# Mutating a helical minibinder against HapK

The binder covers a surface of the REDY-like protein HapK, from Actinomycetes, where short helices and loops lie beside a stretch of β-sheet. This surface mixes nonpolar side chains with polar and charged ones. The binder is a 77-residue miniprotein that meets it with two helices.

Target sequence: MLRAVYVRTLKPGVTDEQFIEAWMPPGTTLDSYPARVSISHSLTDERQVISVFEVDIPAEHLADALPGLVHPDSAQRLSEVVESTQLEAVYEEATSFGKPHQSGFVSPPTRS

Starting binder sequence: MTAREEVKARFARAKEPFTEQFLEMLEERIREAEAEGMSEEARREIGEMIRHFIGFMDQIISIYNAVVARVDRRARQ

Structure prediction before any mutation:
Amino acid sequence: MLRAVYVRTLKPGVTDEQFIEAWMPPGTTLDSYPARVSISHSLTDERQVISVFEVDIPAEHLADALPGLVHPDSAQRLSEVVESTQLEAVYEEATSFGKPHQSGFVSPPTRS
Amino acid sequence: MTAREEVKARFARAKEPFTEQFLEMLEERIREAEAEGMSEEARREIGEMIRHFIGFMDQIISIYNAVVARVDRRARQ
């Protein structure tokens, strides 16, 4: 499992849709995107976002996946919507544990 | 073919389609700029496109160099 992690500050007034369009490959939709992506806004700086791309491939296959993951002009297109970038890095998962995340409200089993 | 050679060959193959897509978009932008008189702003934008693409590809190359180094270490052990 690879995680590409980006911490960016969006320019004022930029929407999530505009941000996503900057890097989304041609002919790709949210439903057809070949990896899991999460985009989270900072609670203390609403223009700061973390983007995490979870790509279940070996590191040596990353370049093979690029055409399906990013627009070939994404770097320039992002420069038009991003004010600054604080982090851009690719990580290889070493370990994972715990329960999967759940959407919505869930009561703990032992609370009853 | 060795594991090192396989990794290098995979990288060489994989980067070609992505680079070709970028070059097609770059050529289109250059044609548009020439039709508009190639302003200083257009020249700067084209230069930024190239610099940003090179910077992105340098990051990918760095990852592949790290992968190759891991293969080499395993081969020596």

All structures and binding effects described here are computed, not measured. Each variant is made from the parent, meaning the best design so far, and is compared with it. Mutations are always in the binder.

## Phe18Val

What happens when an aromatic ring in helix 1 gives way to valine?

Phe18Val is predicted to be deleterious, so the starting design remains the parent. Phe18 rests against target Leu66, Pro67, Val70 and Pro72, and the variant cannot be placed reliably. Valine is probably too short to cover this nonpolar patch.

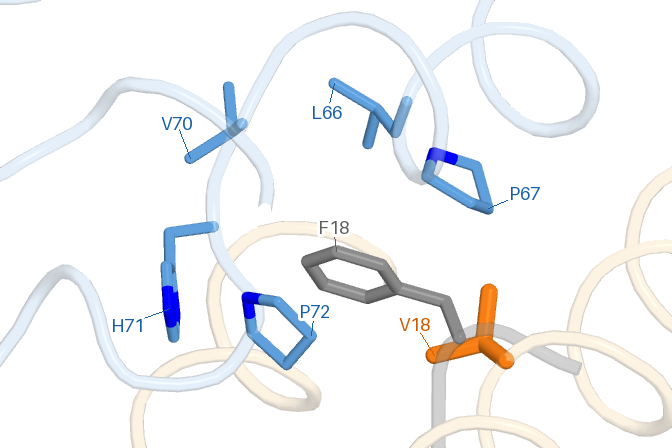
Phe18Val, with the old side chain in gray, the new one in orange, and target Leu66, Pro67, Val70, His71 and Pro72 in blue. The close-ups each come from a single predicted structure, whose polar contacts are dashed; some don't hold up in repeat predictions, and the text doesn't count them.

## Ala66Gln + Arg70Tyr

How do glutamine and tyrosine fare late in helix 2?

Ala66Gln + Arg70Tyr is predicted to boost binding and becomes the parent. Ala66 has no steady contact, whereas Gln66 hydrogen-bonds to the backbone of target Glu88 and Val90 and touches Ala89. Tyr70 replaces arginine's salt bridge to target Glu92 with a hydrogen bond and lies against that residue and Ala59.

An amide suits exposed strand backbone, but neither mutation can take sole credit. The whole binder also shifts, drawing its Phe18 away from target Leu66 and Pro67.

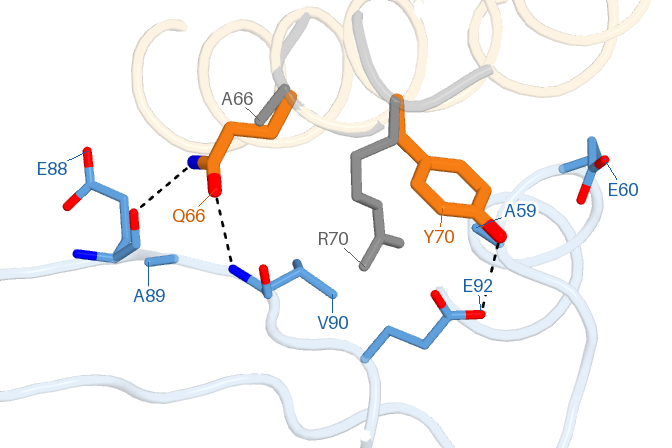
Ala66Gln + Arg70Tyr near target Ala59, Glu88, Ala89, Val90 and Glu92, with the old binder laid onto the new pose.

## Phe18Val in the new parent

What does the same valine do once the binder has shifted?

Here Phe18Val is predicted to be strongly deleterious and is dropped. The parent's ring now covers target Val70, His71 and Pro72, and without it there is again no dependable pose. The ring seems to matter in either arrangement.

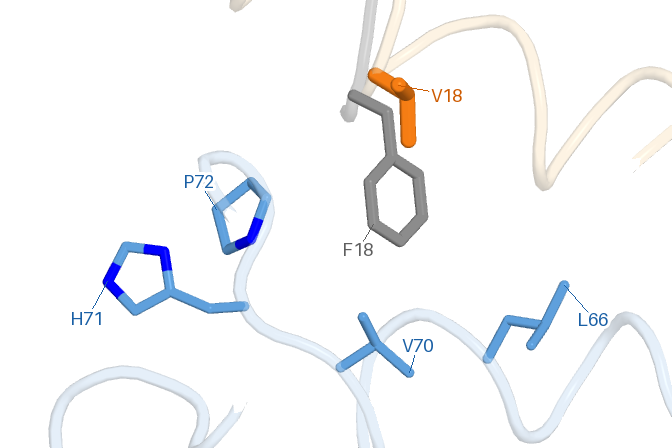
Phe18Val laid onto the parent's pose, beside target Leu66, Val70, His71 and Pro72.

## Arg10Leu + Met49Gly

What comes of leucine in helix 1 with glycine in helix 2?

Arg10Leu + Met49Gly is predicted to diminish binding sharply, and the parent stays. Arg10 hydrogen-bonds to target His61 and forms a salt bridge with Asp64, while Met49 meets target Gln76 through packing and a backbone hydrogen bond. The variant's placement is uncertain. Leucine removes a charge and glycine tends to loosen helices, so either could be responsible.

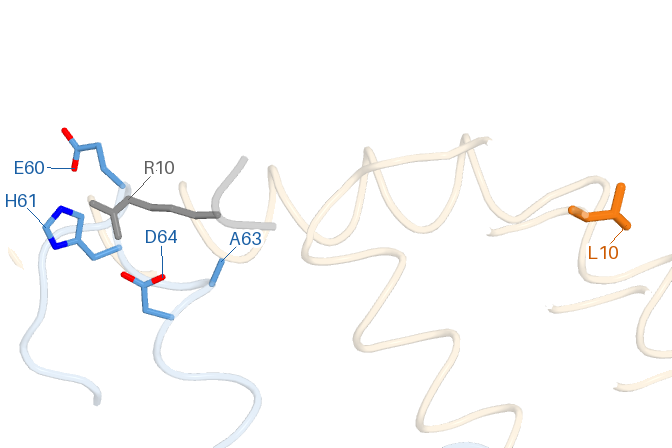
Arg10Leu overlaid on the parent's pose, near target Glu60, His61, Ala63 and Asp64.

## Val7Asn + Phe56Tyr

What if each helix gains a polar group?

Val7Asn + Phe56Tyr is predicted to be highly deleterious and is set aside. In the parent, Val7 touches target Glu60, and Phe56 sits against target Val70, Ser74 and Ala75. No trustworthy complex emerges for the variant. The added hydroxyl may lack room or a partner, though asparagine, a poor helix former, could also contribute.

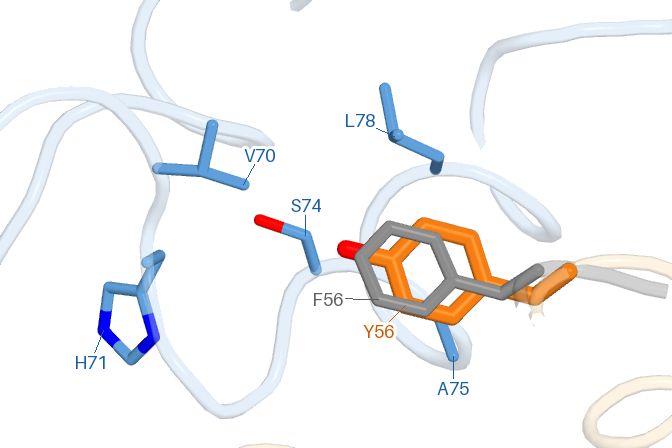
Phe56Tyr laid onto the parent's pose, among target Val70, His71, Ser74, Ala75 and Leu78.

## Ala14Met + Phe53Ile

How does the binder respond when one side chain grows and another shrinks?

Ala14Met + Phe53Ile is predicted to diminish binding greatly, so neither mutation is kept. Ala14 fits against target Ala63 and Leu66, whereas Phe53 only grazes target Ala75 and Gln76. The variant has no well-defined pose, perhaps because methionine needs more room than alanine's site offers.

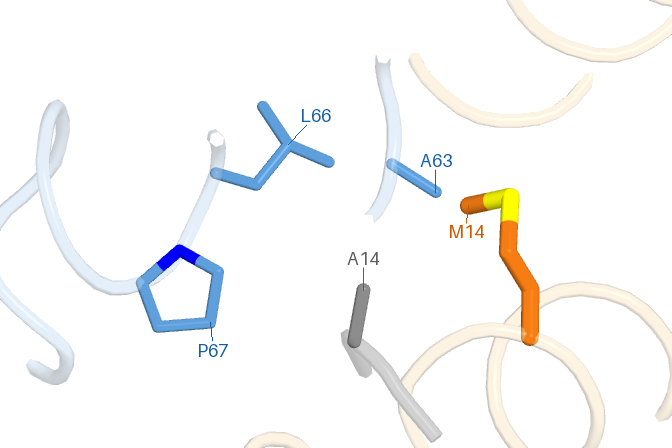
Ala14Met overlaid on the parent's pose, facing target Ala63, Leu66 and Pro67.

## Ala14Met + Arg74Leu

And if that methionine is paired with leucine near the binder's end?

Ala14Met + Arg74Leu is predicted to be strongly deleterious, leaving the parent unchanged. Besides enlarging the residue facing target Ala63 and Leu66, it removes Arg74's salt bridge to target Glu60, and the binder cannot be positioned reliably. The shared methionine is a suspect in both variants, but neither isolates it.

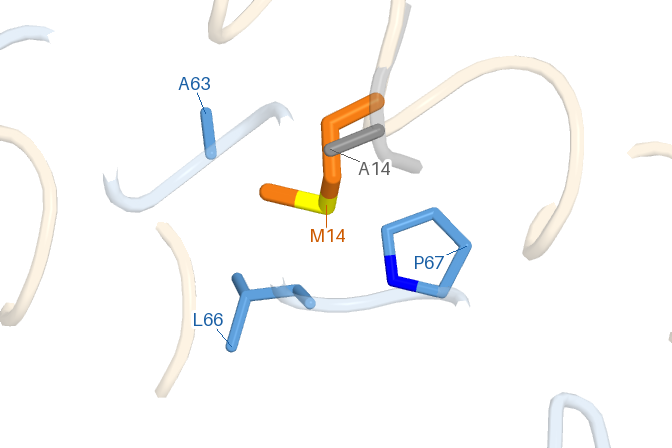
Ala14Met beside target Ala63, Leu66 and Pro67.

## Phe18Ser

What does a small polar residue do at binder position 18?

Phe18Ser is predicted to diminish binding severely and is discarded. The ring that covers target Val70, His71 and Pro72 is gone, and no convincing pose remains. Since nonpolar valine also fares poorly, this loop appears to need a broad side chain as well as a hydrophobic one.

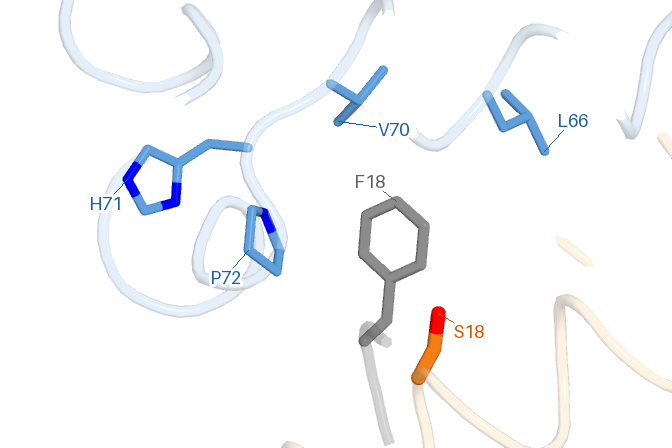
Phe18Ser laid onto the parent's pose, near target Leu66, Val70, His71 and Pro72.

## Met49Thr + Arg74Tyr

What follows from threonine and tyrosine far apart on helix 2?

Met49Thr + Arg74Tyr is predicted to be highly deleterious, and the parent stands. Met49 lies against target Gln76 and Arg74 pairs with target Glu60, but the variant's own contacts are unresolved. Threonine has less reach and tyrosine has no positive charge, and either loss might explain the result.

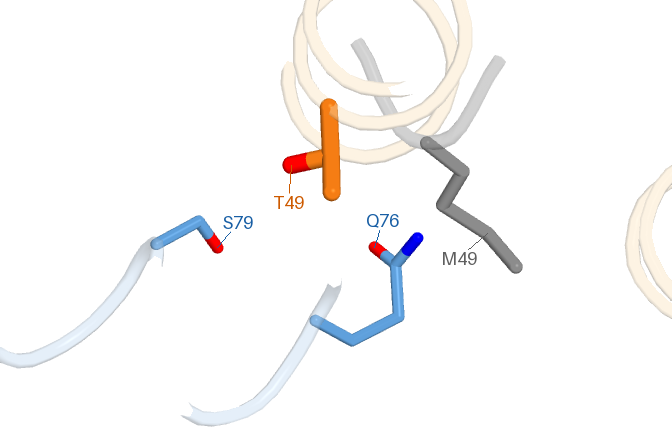
Met49Thr overlaid on the parent's pose, by target Gln76 and Ser79.

## Glu48Asp

Does shortening an acidic side chain in helix 2 matter?

Glu48Asp is predicted to be beneficial and is carried forward. Neither residue touches the target steadily, and elsewhere binder Met25 loses its contact with target Gln76. The contacts do not explain the gain.

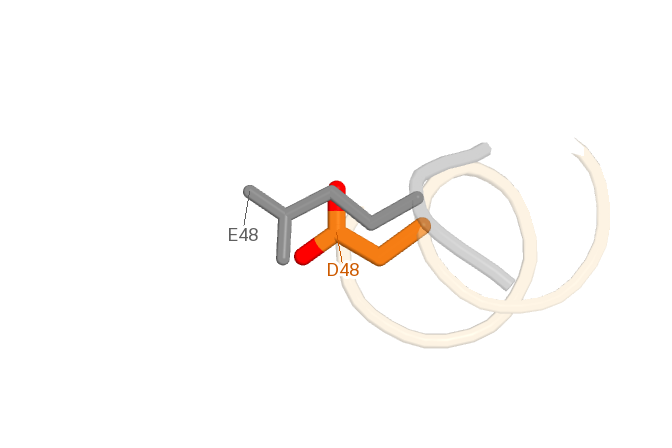
Glu48Asp, with no target residue close enough to be drawn.

## Arg10Met

How does methionine compare with arginine in helix 1?

Arg10Met is predicted to diminish binding sharply and is not retained. Methionine is long and flexible but cannot reproduce arginine's hydrogen bond to target His61 or its salt bridge with Asp64. The variant lacks a reliable pose, which suggests that the charged tip matters.

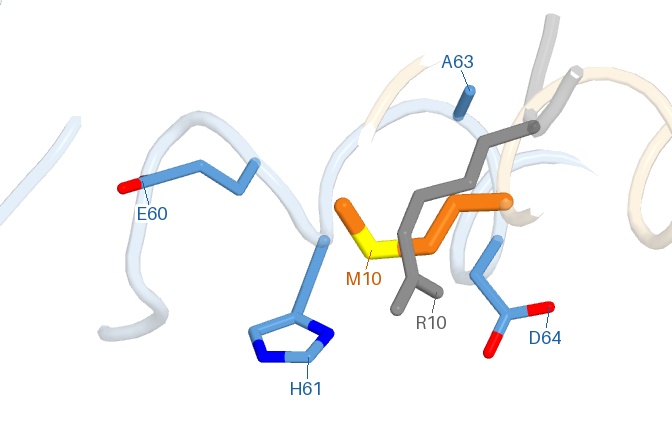
Arg10Met near target Glu60, His61, Ala63 and Asp64.

## Gln66Met

What about methionine at binder position 66?

Gln66Met is predicted to be strongly deleterious, so glutamine stays. The two are similar in size, but methionine has no amide for hydrogen bonding to the backbone of target Glu88 and Val90. The binder's placement becomes uncertain, implying that nonpolar contact with target Ala89 is not enough.

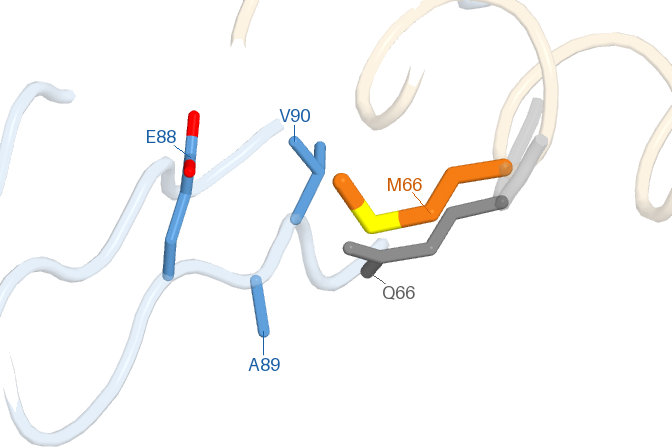
Gln66Met alongside target Glu88, Ala89 and Val90.

## Gln21Val + Tyr64Glu

What results from valine in helix 1 and glutamate in helix 2?

Gln21Val + Tyr64Glu is predicted to boost binding greatly and becomes the parent. Val21 touches target Pro72 and Asp73, as glutamine does, and position 64 has no steady contact before or after. Elsewhere, binder Phe53 settles against target Ala75, binder Gln59 gains a hydrogen bond to target Thr85, and binder Val7 leaves target Glu60.

Valine may suit the nonpolar proline ring, and glutamate may suit solvent exposure, but their contributions cannot be separated.

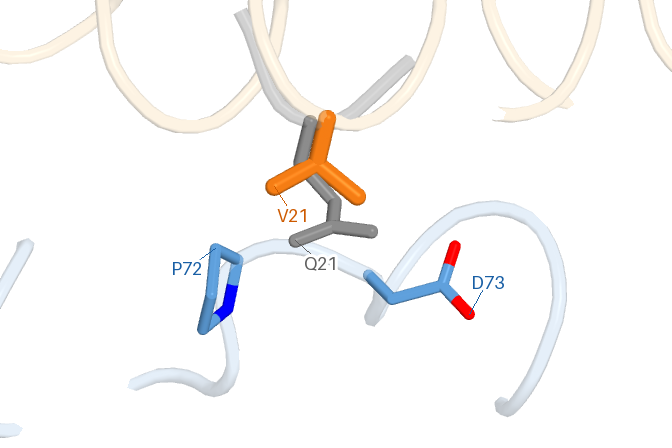
Gln21Val beside target Pro72 and Asp73.

## His52Ser + Ser62Gly

What if two side chains on helix 2 are trimmed?

His52Ser + Ser62Gly is predicted to be deleterious and is left behind. His52 hydrogen-bonds to target Ser79, which Ser52 only brushes. Ser62 hydrogen-bonds to target Glu88, whereas glycine makes no lasting contact. Binder Gln59 also loses target Thr85, so a thinner polar network is a plausible cause.

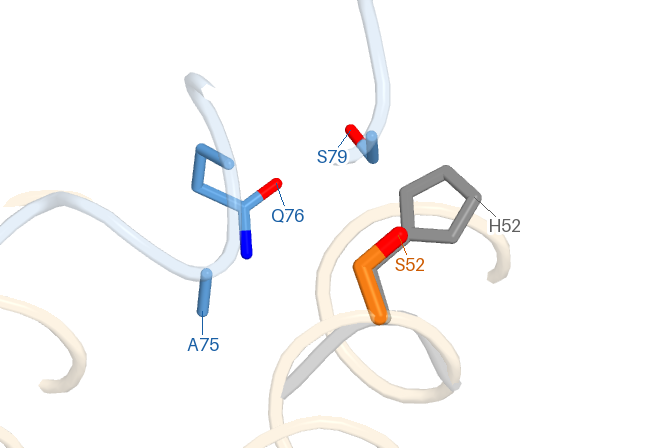
His52Ser near target Ala75, Gln76 and Ser79.

## Val71His

How does histidine fare toward the end of helix 2?

Val71His is predicted to diminish binding, so valine remains. Both residues lie against target Glu60. Binder Val67 gains contact with target Ala59, while binder Arg10 and Phe53 lose their packing against target His61 and Ala75, respectively. The larger side chain may nudge the binder out of register.

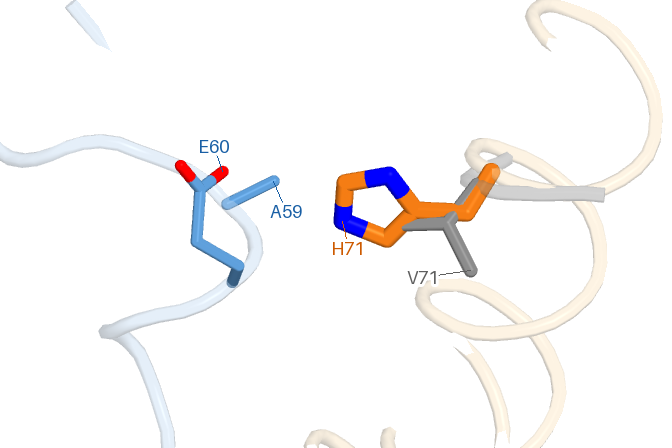
Val71His next to target Ala59 and Glu60.

## Arg10Trp + Gln66Trp

What does a tryptophan on each helix do?

Arg10Trp + Gln66Trp is predicted to be severely deleterious and is not adopted. It removes both the charge that pairs with target Asp64 and the amide that bonds to the backbone of target Glu88 and Val90. No dependable pose is found. As with methionine at either position, hydrophobic surface seems a poor substitute for matched polar groups.

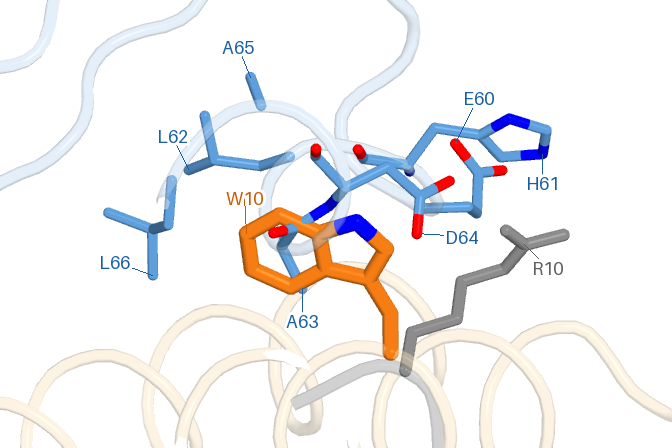
Arg10Trp laid onto the parent's pose, with target residues Glu60 through Leu66.

## Val67Arg

What is the effect of a positive charge at binder position 67?

Val67Arg is predicted to diminish binding greatly, and the parent is kept. Val67 only skims target Ala59, Glu60 and Leu62, yet the arginine variant cannot be placed with confidence. Despite the nearby acid, there may be too little room for such a long, charged side chain.

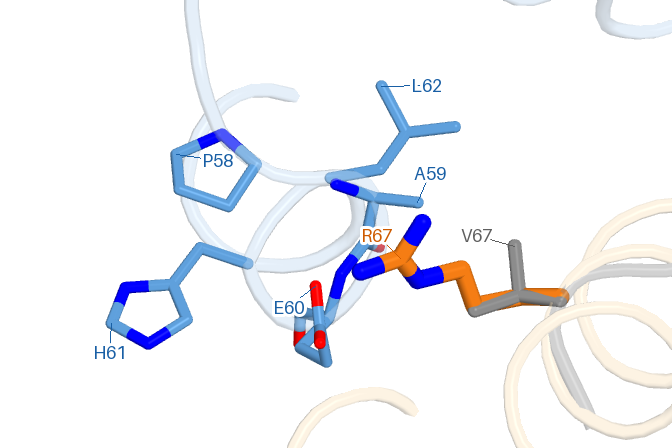
Val67Arg overlaid on the parent's pose, with target residues Pro58 through Leu62.

## Gln59His

What happens when an amide midway along helix 2 becomes an imidazole?

Gln59His is predicted to be deleterious and is dropped. Gln59 hydrogen-bonds to target Arg8 and Thr85, whereas His59 bonds to target Tyr6 and Glu88. Binder Phe53, Phe56 and Ser62 lose packing against target Ala75, Leu78 and Glu88, respectively. The new hydrogen bonds apparently come at the expense of the surrounding fit.

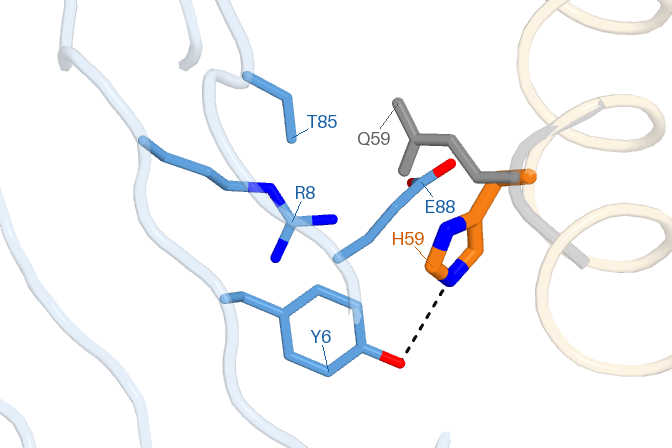
Gln59His among target Tyr6, Arg8, Thr85 and Glu88.

## Gln66Met + Tyr70Val

How do methionine and valine behave one helical turn apart?

Gln66Met + Tyr70Val is predicted to diminish binding sharply, so the parent holds. Met66 merely grazes target Glu88, Ala89 and Val90, without glutamine's backbone hydrogen bonds. Val70 loses tyrosine's contacts with target Ala59 and Glu92. Gln66Met alone is already very costly in an earlier parent, so valine's share is unclear.

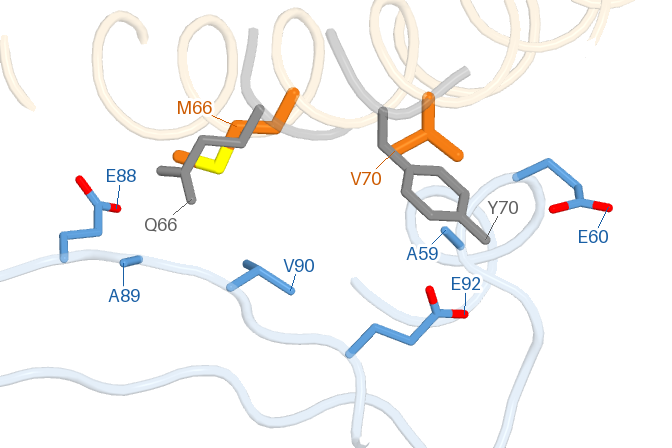
Gln66Met + Tyr70Val near target Ala59, Glu60, Glu88, Ala89, Val90 and Glu92.

## Glu48Asp + Gln21Val + Tyr64Glu + Ala66Gln + Arg70Tyr

The best design overall carries these five mutations. It is predicted to bind far better than the starting design, and its interface is modelled with confidence.

Final binder sequence: MTAREEVKARFARAKEPFTEVFLEMLEERIREAEAEGMSEEARREIGDMIRHFIGFMDQIISIENQVVAYVDRRARQ

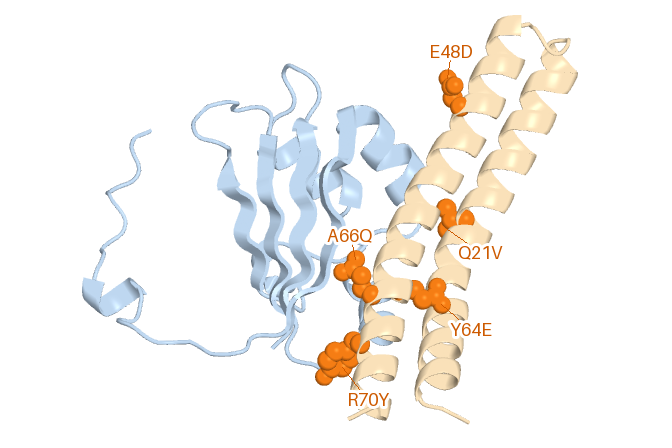
The whole final complex, with the target pale blue, the binder pale orange, and side chains that differ from the start as orange spheres.

## What does HapK want from a binder?

On binder helix 1, the predictions favor a broad aromatic ring at position 18, over target Val70 and Pro72, and arginine at 10, paired with target Asp64. On helix 2, they favor glutamine at 66 for the backbone of target Glu88 and Val90, glutamine at 59 for target Arg8 and Thr85, and compact valines at 67 and 71. Single mutations support each of these, as well as the unexplained preference for binder Asp48.

Paired mutations give less direct support for binder Ala14, Val21, Met49 and Phe56 as packing residues, His52, Ser62 and Tyr70 as hydrogen-bond partners, Glu64 off the interface, and Arg74 opposite target Glu60.

The predictions disfavor shrinking binder Phe18, replacing Arg10 or Gln66 with hydrophobic residues, and putting larger side chains at 67, 71 and probably 14.